# Changing a nanobody at a sulfurtransferase surface

Target, a sulfurtransferase from Pseudomonadota (possibly one domain): MVPGRGRGVETVSDESSQLYVAGEPISLDAEGFLVDREHWFPEVAEALADRDGVQLGEDHWWLIEFVRDHHARYGNPPLMRVVVAEYRKRRPDSRGSRDLYRLFPDGPVREACRYGGLPKPDWCI

Starting binder, a 117-residue nanobody: EVQLVESGGGLVQTGGSLRLSCTASGSTFEFFYMGWYRQVPGTQYELVAGIYDDKFKKYEDSVKGRFTISRDNAKNTLYLQMNSLKPEDTGMYYCAGLPTASFKRSWGQGTQVTVSS

Predicted structure:
């Protein structure tokens, strides 16, 4: 199977995958993180989520904004239990991390960072 | 719900200038992101310029040096200053934003920009 590079969203096995989002070429690493974070804009998050079969709703965007703001302030992603605590303020009837994993099955903080154009969280080692 | 209203489009000759405005109404002017997009006839929407965190501005390569995005939070208004306009800049220009209150993307109805030779 040798897919070529093309316009639009394409999942290929090469070292520098590209998306075309609203006319902009966006380079991704092998794990789907932005190579150059300065190229991020909201449609990039939507394009990444579309590749995963995820449609970004209000709660997805809330966490994406939360991790981007946290990174801007502190230089790192938030701890999961901080995220859960803040989510419960927004959604008092939530089941906490259970609802966050429903939104982001591969890990709420990791995936919010990936969709948000931030570095992969390194404490997940 | 936040509503966005564009103004400032029109007919202008090549080399001319226009200033687009996008005024937010119905809530406080708190956006995670705002941007200008355009649809040139026969194409998909394309990003023209975006602004977030009040610090970061992004421009499409074809408009760099000619277009300037800015915000005036006191007036709840996003601007796009368009200088040295070319016929290929012709299209419907839309303001879009992600308000922090709902994260439901809001679009304006658009303002037509037509650049004649």
């Amino acid at each position: 199977m040798v897919p070529g590079r093309g316009r639009g969203v394409e999942t290929v096995s090469d070292e520098s995958s590209q998306l075309y989002v609203a006319g902009e070429p966006i380079s991704l690493d092998a794990e789907g993180f932005l190579v150059d974070r300065e190229h991020w804009f909201p449609e990039v998050a939507e394009a990444l989520a579309d590749r995963d079969g995820v449609q970004l709703g209000e709660d997805h965007w809330w966490l994406i904004e939360f991790v981007r703001d946290h990174h801007a302030r502190y230089g790192n992603p938030p701890l999961m239990r901080v995220v859960v605590a803040e989510y419960r303020k927004r959604r008092p009837d939530s089941r906490g991390s259970r609802d966050l994993y429903r939104l982001f099955p591969d890990g709420p903080v990791r995936e919010a960072c990936r969709y948000g154009g931030l570095p992969k969280p390194d404490w997940c080692i | 719900e936040v509503q966005l209203v564009e103004s400032g489009g029109g007919l202008v000759q090549t080399g001319g200038s226009l200033r687009l405005s996008c005024t937010a109404s119905g809530s406080t002017f708190e956006f995670f992101y705002m941007g200008w997009y355009r649809q040139v006839p026969g194409t998909q929407y394309e990003l023209v310029a975006g602004i977030y965190d009040d610090k970061f501005k992004k421009y499409e390569d074809s408009v760099k040096g000619r277009f300037t995005i800015s915000r005036d939070n006191a007036k709840n208004t996003l601007y796009l200053q368009m200088n040295s306009l070319k016929p290929e800049d012709t299209g419907m220009y839309y303001c879009a934003g992600l308000p922090t209150a709902s994260f439901k993307r809001s679009w304006g109805q658009g303002t037509q920009v037509t650049v004649s030779s």

The target site combines helical residues, including Pro42, Glu43, Glu46, Trp61, Trp62, Glu65 and Arg90, with strand residue Glu24 and loop residues Trp40 and Phe41. It offers the binder's three recognition loops (CDRs) and framework both aromatic and charged partners.

All structures and outcomes here are computed predictions, not experimental measurements. Numbering is sequential along each chain, rather than by an antibody scheme. Each variant changes the binder and is compared with the reference, the best design so far.

## p.Asp53Arg, p.Leu98Met and p.Phe103Tyr

What follows from reversing a CDR2 charge and altering two hydrophobic CDR3 residues?

Result: The variant is far superior by the score and becomes the reference. Asp53 only grazed target Arg68, whereas Arg53 forms a salt bridge with target Glu65. Met98 keeps target Trp61 but loses Pro42, and Tyr103 adds target Glu58 to the phenylalanine's contacts with Trp61, Trp62 and Glu65. The pose shifts, and binder Tyr52 gains a hydrogen bond to Glu65. Charge complementarity plausibly helps, but no change is isolated.

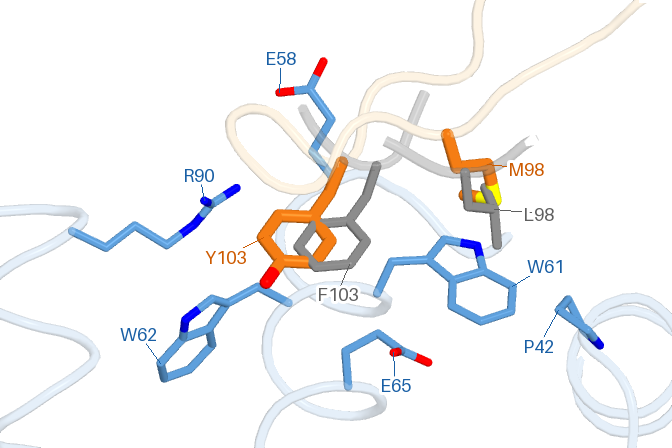
Binder p.Phe103Tyr and p.Leu98Met are shown with target Pro42, Glu58, Trp61, Trp62 and Glu65, with old side chains gray, new ones orange and target residues blue. Only one of the repeated predictions is pictured each time, with dashes for its possible hydrogen bonds; the discussion ignores those that don't recur across predictions.

## p.Phe32Asn, p.Tyr33Phe and p.Lys58Trp

How does redistributing aromatic and polar groups across CDR1 and CDR2 fare?

Result: It underperforms heavily in silico. Asn32 hydrogen-bonds to target Glu65 but gives up Trp61, while Phe33 lacks the hydroxyl that bonded to target Glu43. Trp58 trades a salt bridge with target Glu24 for packing there and a hydrogen bond to His39. In the shifted pose, binder Arg53 also loses its salt bridge, so the cost may be shared.

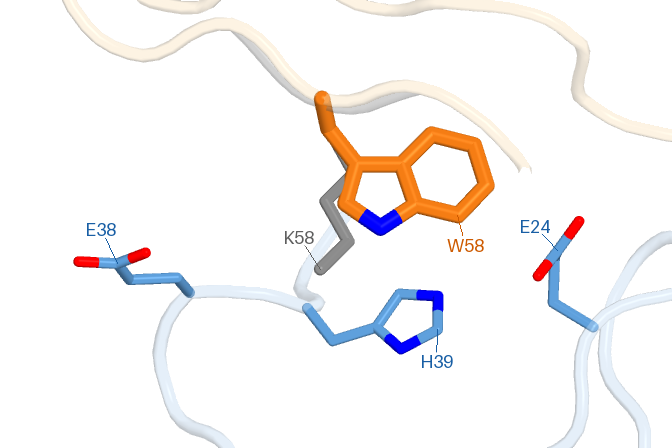
Binder p.Lys58Trp is shown with target Glu24, Glu38 and His39, the old binder overlaid on the new pose.

## p.Tyr103Ile

Can a branched aliphatic side chain replace this CDR3 ring?

Result: By the score, the variant is far inferior. Tyr103 lay against target Glu58, Trp61, Trp62 and Glu65; Ile103 reaches only Gly57 and Glu58. The pose moves, and binder Tyr33 loses target Glu43. This single change suggests that the tryptophans favor a broad, flat partner.

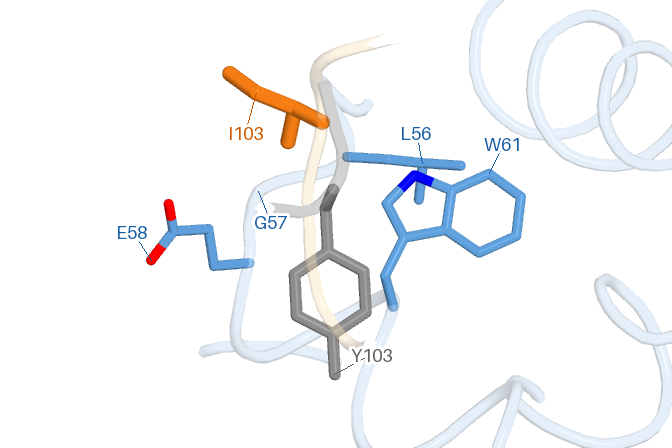
Binder p.Tyr103Ile is shown with target Gly57, Glu58 and Trp61, the old binder overlaid on the new pose.

## p.Phe32Leu, p.Tyr103Arg and p.Arg105Thr

What if two rings are replaced and CDR3's arginine changes position?

Result: The variant underperforms badly in silico. It has no reliable pose, so new contacts are unknown. It removes two rings that met target Trp61 and Glu65, plus the arginine paired with target Glu46.

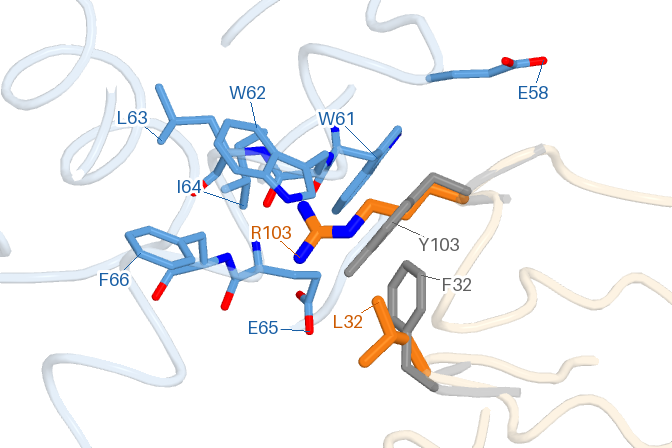
Binder p.Tyr103Arg and p.Phe32Leu are overlaid on the reference pose near target Trp61, Trp62 and Glu65.

## p.Tyr33Leu, p.Tyr52Leu and p.Tyr103Gln

What happens when each CDR gives up a tyrosine?

Result: The outcome is far inferior by the score, and the binder cannot be placed confidently. Tyr33 hydrogen-bonded to target Glu43, and Tyr52 to target Glu65 and Arg68, bonds that leucine side chains cannot make. Gln103 also removes the ring beside the target tryptophans. These losses cannot be separated.

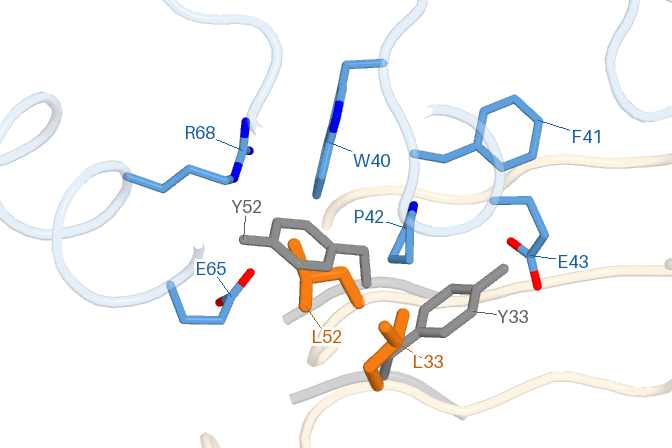
Binder p.Tyr52Leu and p.Tyr33Leu are overlaid on the reference pose near target Pro42, Glu43, Glu65 and Arg68.

## p.Lys58Val and p.Ala101Pro

What do a shorter CDR2 side chain and a CDR3 proline bring?

Result: This pair outperforms the reference in silico and replaces it. Val58 keeps lysine's packing on target Phe41 without the salt bridge to Glu24. Ala101 merely brushed target Arg90, but Pro101 accepts a backbone hydrogen bond from it. Proline may steady the loop, though either change could supply the gain.

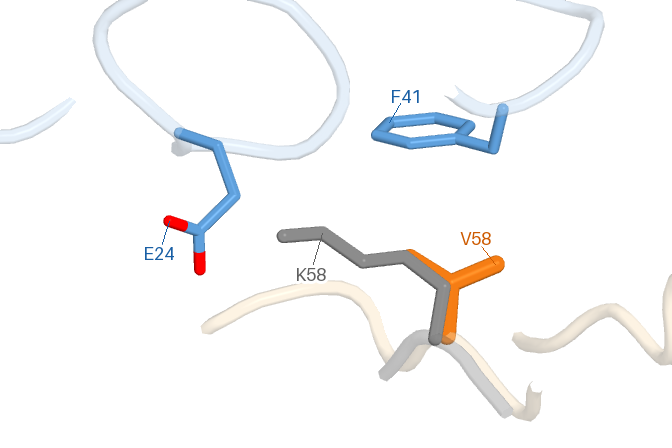
Binder p.Lys58Val is shown with target Glu24 and Phe41.

## p.Arg53Gly, p.Tyr59Phe and p.Tyr103Leu

How does the binder respond to trimming three side chains?

Result: It is markedly inferior by the score. Gly53 loses the salt bridge to target Glu65, and Leu103 keeps target Trp61 and Glu65 but drops Glu58 and Trp62. Position 59 stays peripheral, grazing target Glu24 instead of Ala22. The pose shifts, and the losses at 53 and 103 seem the likelier causes.

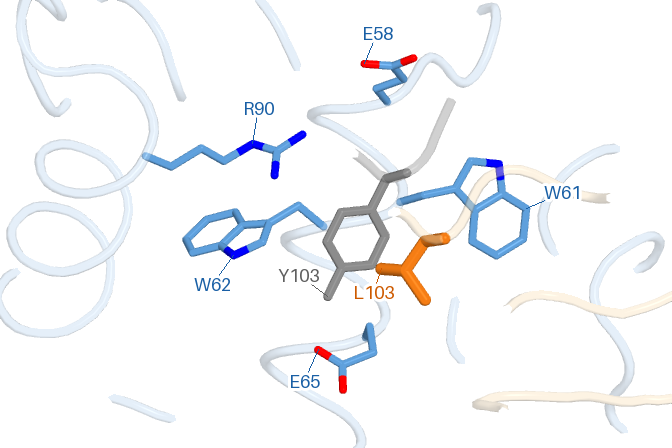
Binder p.Tyr103Leu is shown with target Glu58, Trp61, Trp62 and Glu65.

## p.Pro101Val and p.Tyr103Phe

What comes of replacing CDR3's proline and removing a nearby hydroxyl?

Result: The variant underperforms in silico. Phe103 retains tyrosine's packing partners, but Val101 and neighboring binder Ser102 both lose their backbone hydrogen bonds to target Arg90. This points toward loop shape, without excluding a role for the hydroxyl.

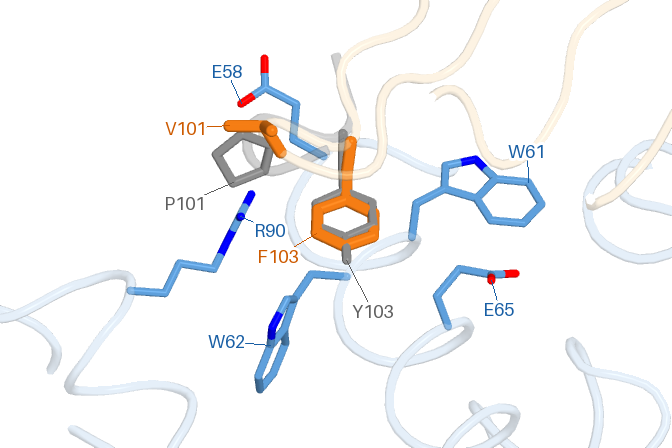
Binder p.Tyr103Phe and p.Pro101Val are shown with target Trp61, Trp62 and Arg90.

## p.Ser102Lys

Does a long, positive side chain suit this CDR3 position?

Result: The score rates it far inferior. The serine's backbone bonded to target Arg90, while Lys102 makes no lasting contact. The pose shifts, and binder Tyr52 loses target Pro42 and Glu65. Lysine's length, or repulsion from Arg90, may be responsible.

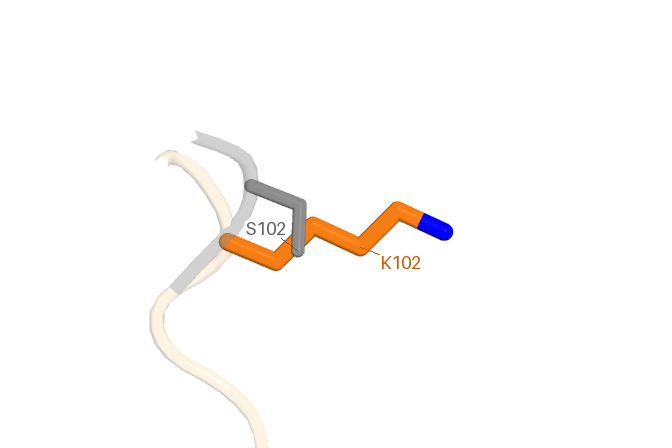
Binder p.Ser102Lys is shown with no target residue close enough to draw, the old binder overlaid on the new pose.

## p.Lys57Thr

What does shortening and neutralizing this CDR2 residue do?

Result: The variant is superior by the score and becomes the reference. Neither lysine nor threonine touches the target consistently, but neighboring binder Phe56 gains packing on target Trp40. The effect is presumably indirect, perhaps through threonine's preference for an extended backbone.

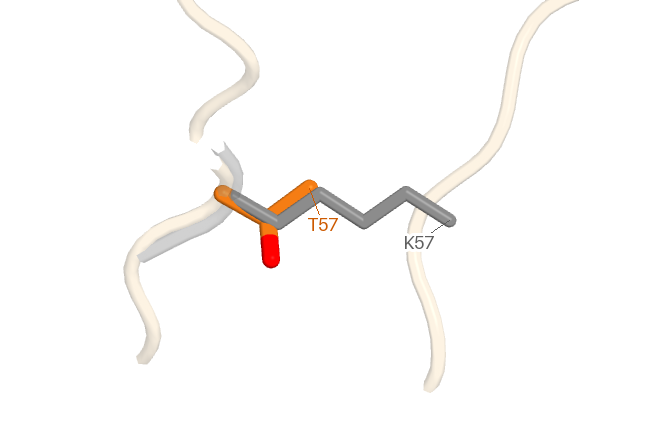
Binder p.Lys57Thr is shown with no target residue close enough to draw.

## p.Val58Phe and p.Tyr103Met

What if CDR2 gains a ring while CDR3 loses one?

Result: In silico, the pair underperforms severely and yields no dependable pose. Val58 rested on target Phe41, where phenylalanine may be too bulky, and flexible methionine may cover the target tryptophans less well than Tyr103.

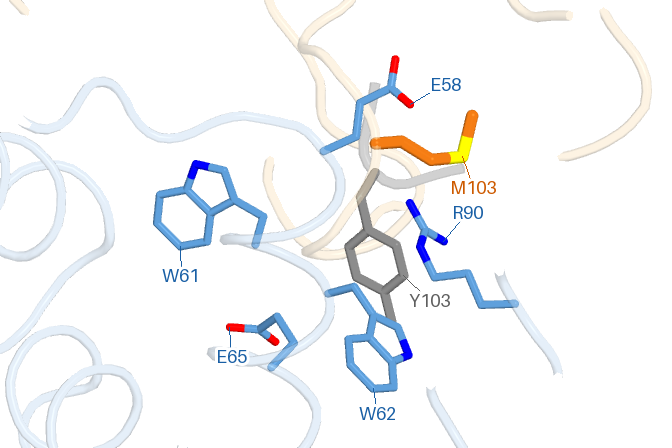
Binder p.Tyr103Met is overlaid on the reference pose near target Glu58, Trp61, Trp62 and Glu65.

## p.Phe32His and p.Tyr103Val

How do a polar ring in CDR1 and a small CDR3 side chain fare together?

Result: They are far inferior by the score, and the binder's placement is uncertain. Both original rings packed against target Trp61 and Glu65, so shrinking them together probably strips hydrophobic cover from that helix.

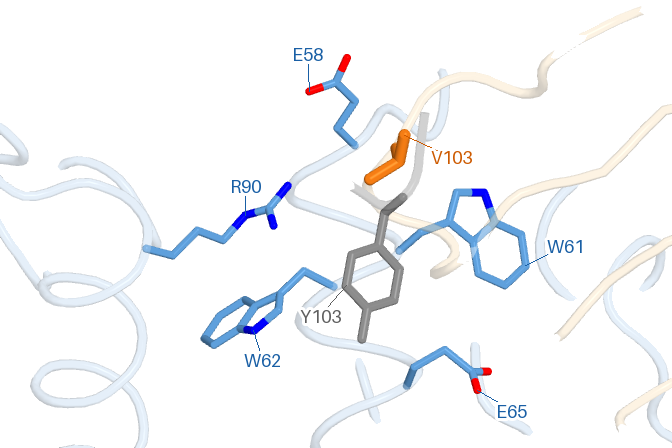
Binder p.Tyr103Val is overlaid on the reference pose near target Glu58, Trp61, Trp62 and Glu65.

## p.Phe32Leu

What does leucine do at this CDR1 position on its own?

Result: It underperforms by a wide margin in silico. Leu32 still touches target Trp61 and Glu65, so its own contact partners do not explain the drop. However, binder Tyr33 loses target Glu43 and binder Phe56 loses target Trp40, suggesting that the ring helps position other contacts.

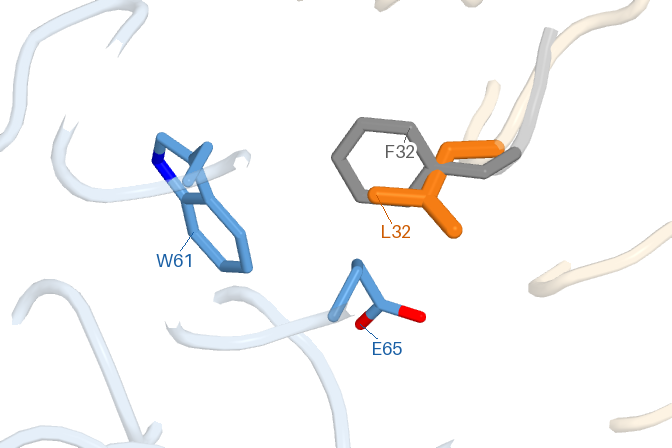
Binder p.Phe32Leu is shown with target Trp61 and Glu65, the old binder overlaid on the new pose.

## p.Arg53His and p.Arg105His

Can histidines stand in for arginines in CDR2 and CDR3?

Result: The variant is inferior by the score. His53 hydrogen-bonds to target Glu65 in place of a salt bridge, and His105 exchanges the salt bridge with target Glu46 for a hydrogen bond to Glu43. The pose shifts, and binder Tyr33 loses Glu43. Shorter and mostly neutral, histidine probably complements these acids less well.

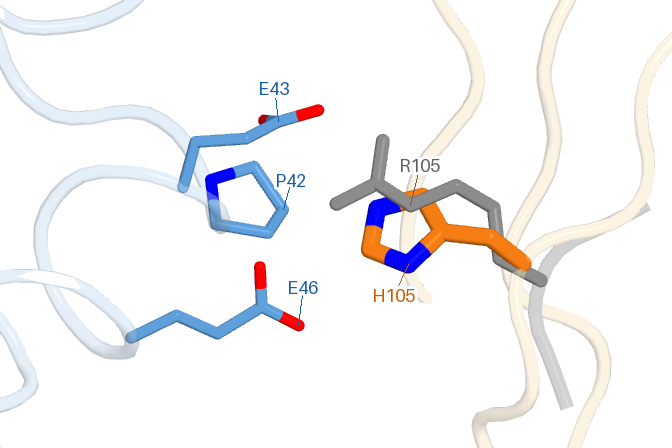
Binder p.Arg105His is shown with target Pro42, Glu43 and Glu46, the old binder overlaid on the new pose.

## p.Ser102Thr

What difference does an added methyl group make in CDR3?

Result: The two designs are about level by the score, and the reference stays. Thr102 preserves the backbone hydrogen bond to target Arg90, suggesting room for either small, neutral residue.

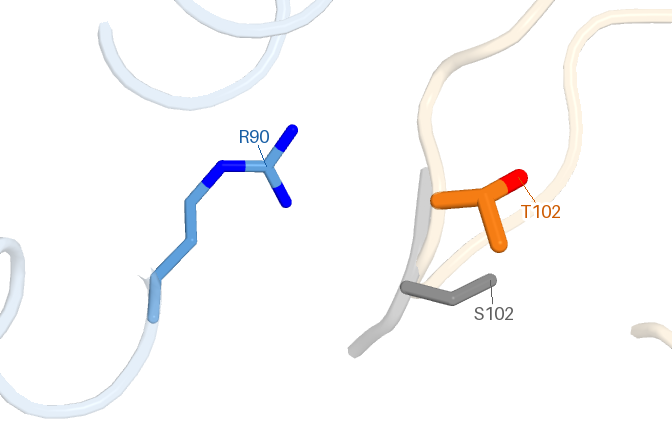
Binder p.Ser102Thr is shown with target Arg90.

## p.Phe56Tyr and p.Tyr103Phe

What happens when CDR2 gains a hydroxyl and CDR3 loses one?

Result: This exchange greatly underperforms in silico. Phe56 packed on target Trp40 and Phe41, whereas Tyr56 only skims Arg68. Phe103 retains just target Trp61. Since phenylalanine kept tyrosine's partners in an earlier variant, the change at 56 may contribute to this disruption.

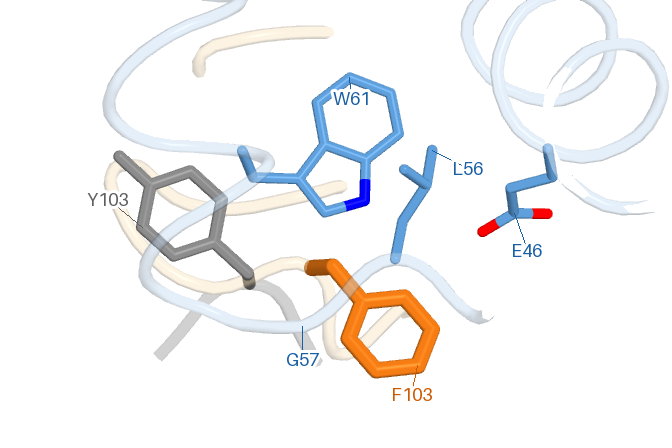
Binder p.Tyr103Phe is shown with target Glu46, Gly57 and Trp61, the old binder overlaid on the new pose.

## The best design and what the target favors

The best design carries p.Asp53Arg, p.Lys57Thr, p.Lys58Val, p.Leu98Met, p.Ala101Pro and p.Phe103Tyr. It far outperforms the start in silico, with a confidently predicted interface.

Final binder: EVQLVESGGGLVQTGGSLRLSCTASGSTFEFFYMGWYRQVPGTQYELVAGIYRDKFTVYEDSVKGRFTISRDNAKNTLYLQMNSLKPEDTGMYYCAGMPTPSYKRSWGQGTQVTVSS

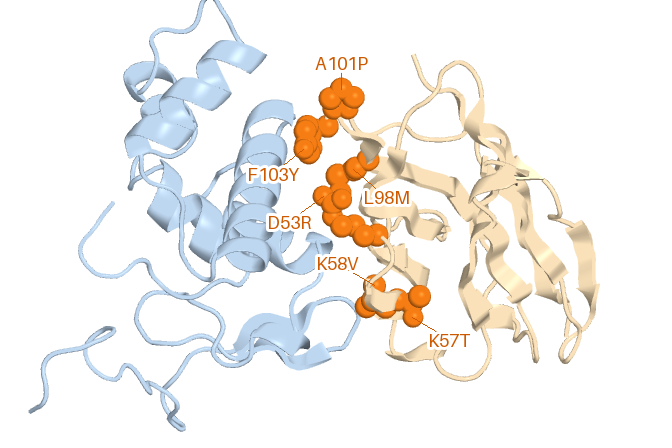
The final complex shows the target in pale blue, the binder in pale orange and side chains differing from the start as orange spheres.

The predictions favor aromatic cover for the target's hydrophobic patches. Binder Phe32 and Tyr103 meet target Trp61, supported by Met98, while binder Phe56 meets target Trp40 and Phe41, with compact Val58 also on Phe41. The rings at 32 and 103 have the clearest support, since single aliphatic replacements cost heavily.

Against the target's acids, the models favor hydrogen-bond donors and positive charge: binder Tyr33 and Tyr37 at Glu43, Tyr52 and Arg53 at Glu65, and Arg105 at Glu46. This evidence comes from contacts and combined changes, and Tyr37 is untested. Target Arg90 pairs with the backbone of binder Pro101 and a small residue at 102, serine or threonine. Binder Thr57 appears to help indirectly.

The predictions argue against removing the rings at 32 or 103 or placing lysine at 102. More tentatively, they discourage bulky aromatics at 58, tyrosine at 56, and giving up the tyrosines and arginines that face the target's glutamates.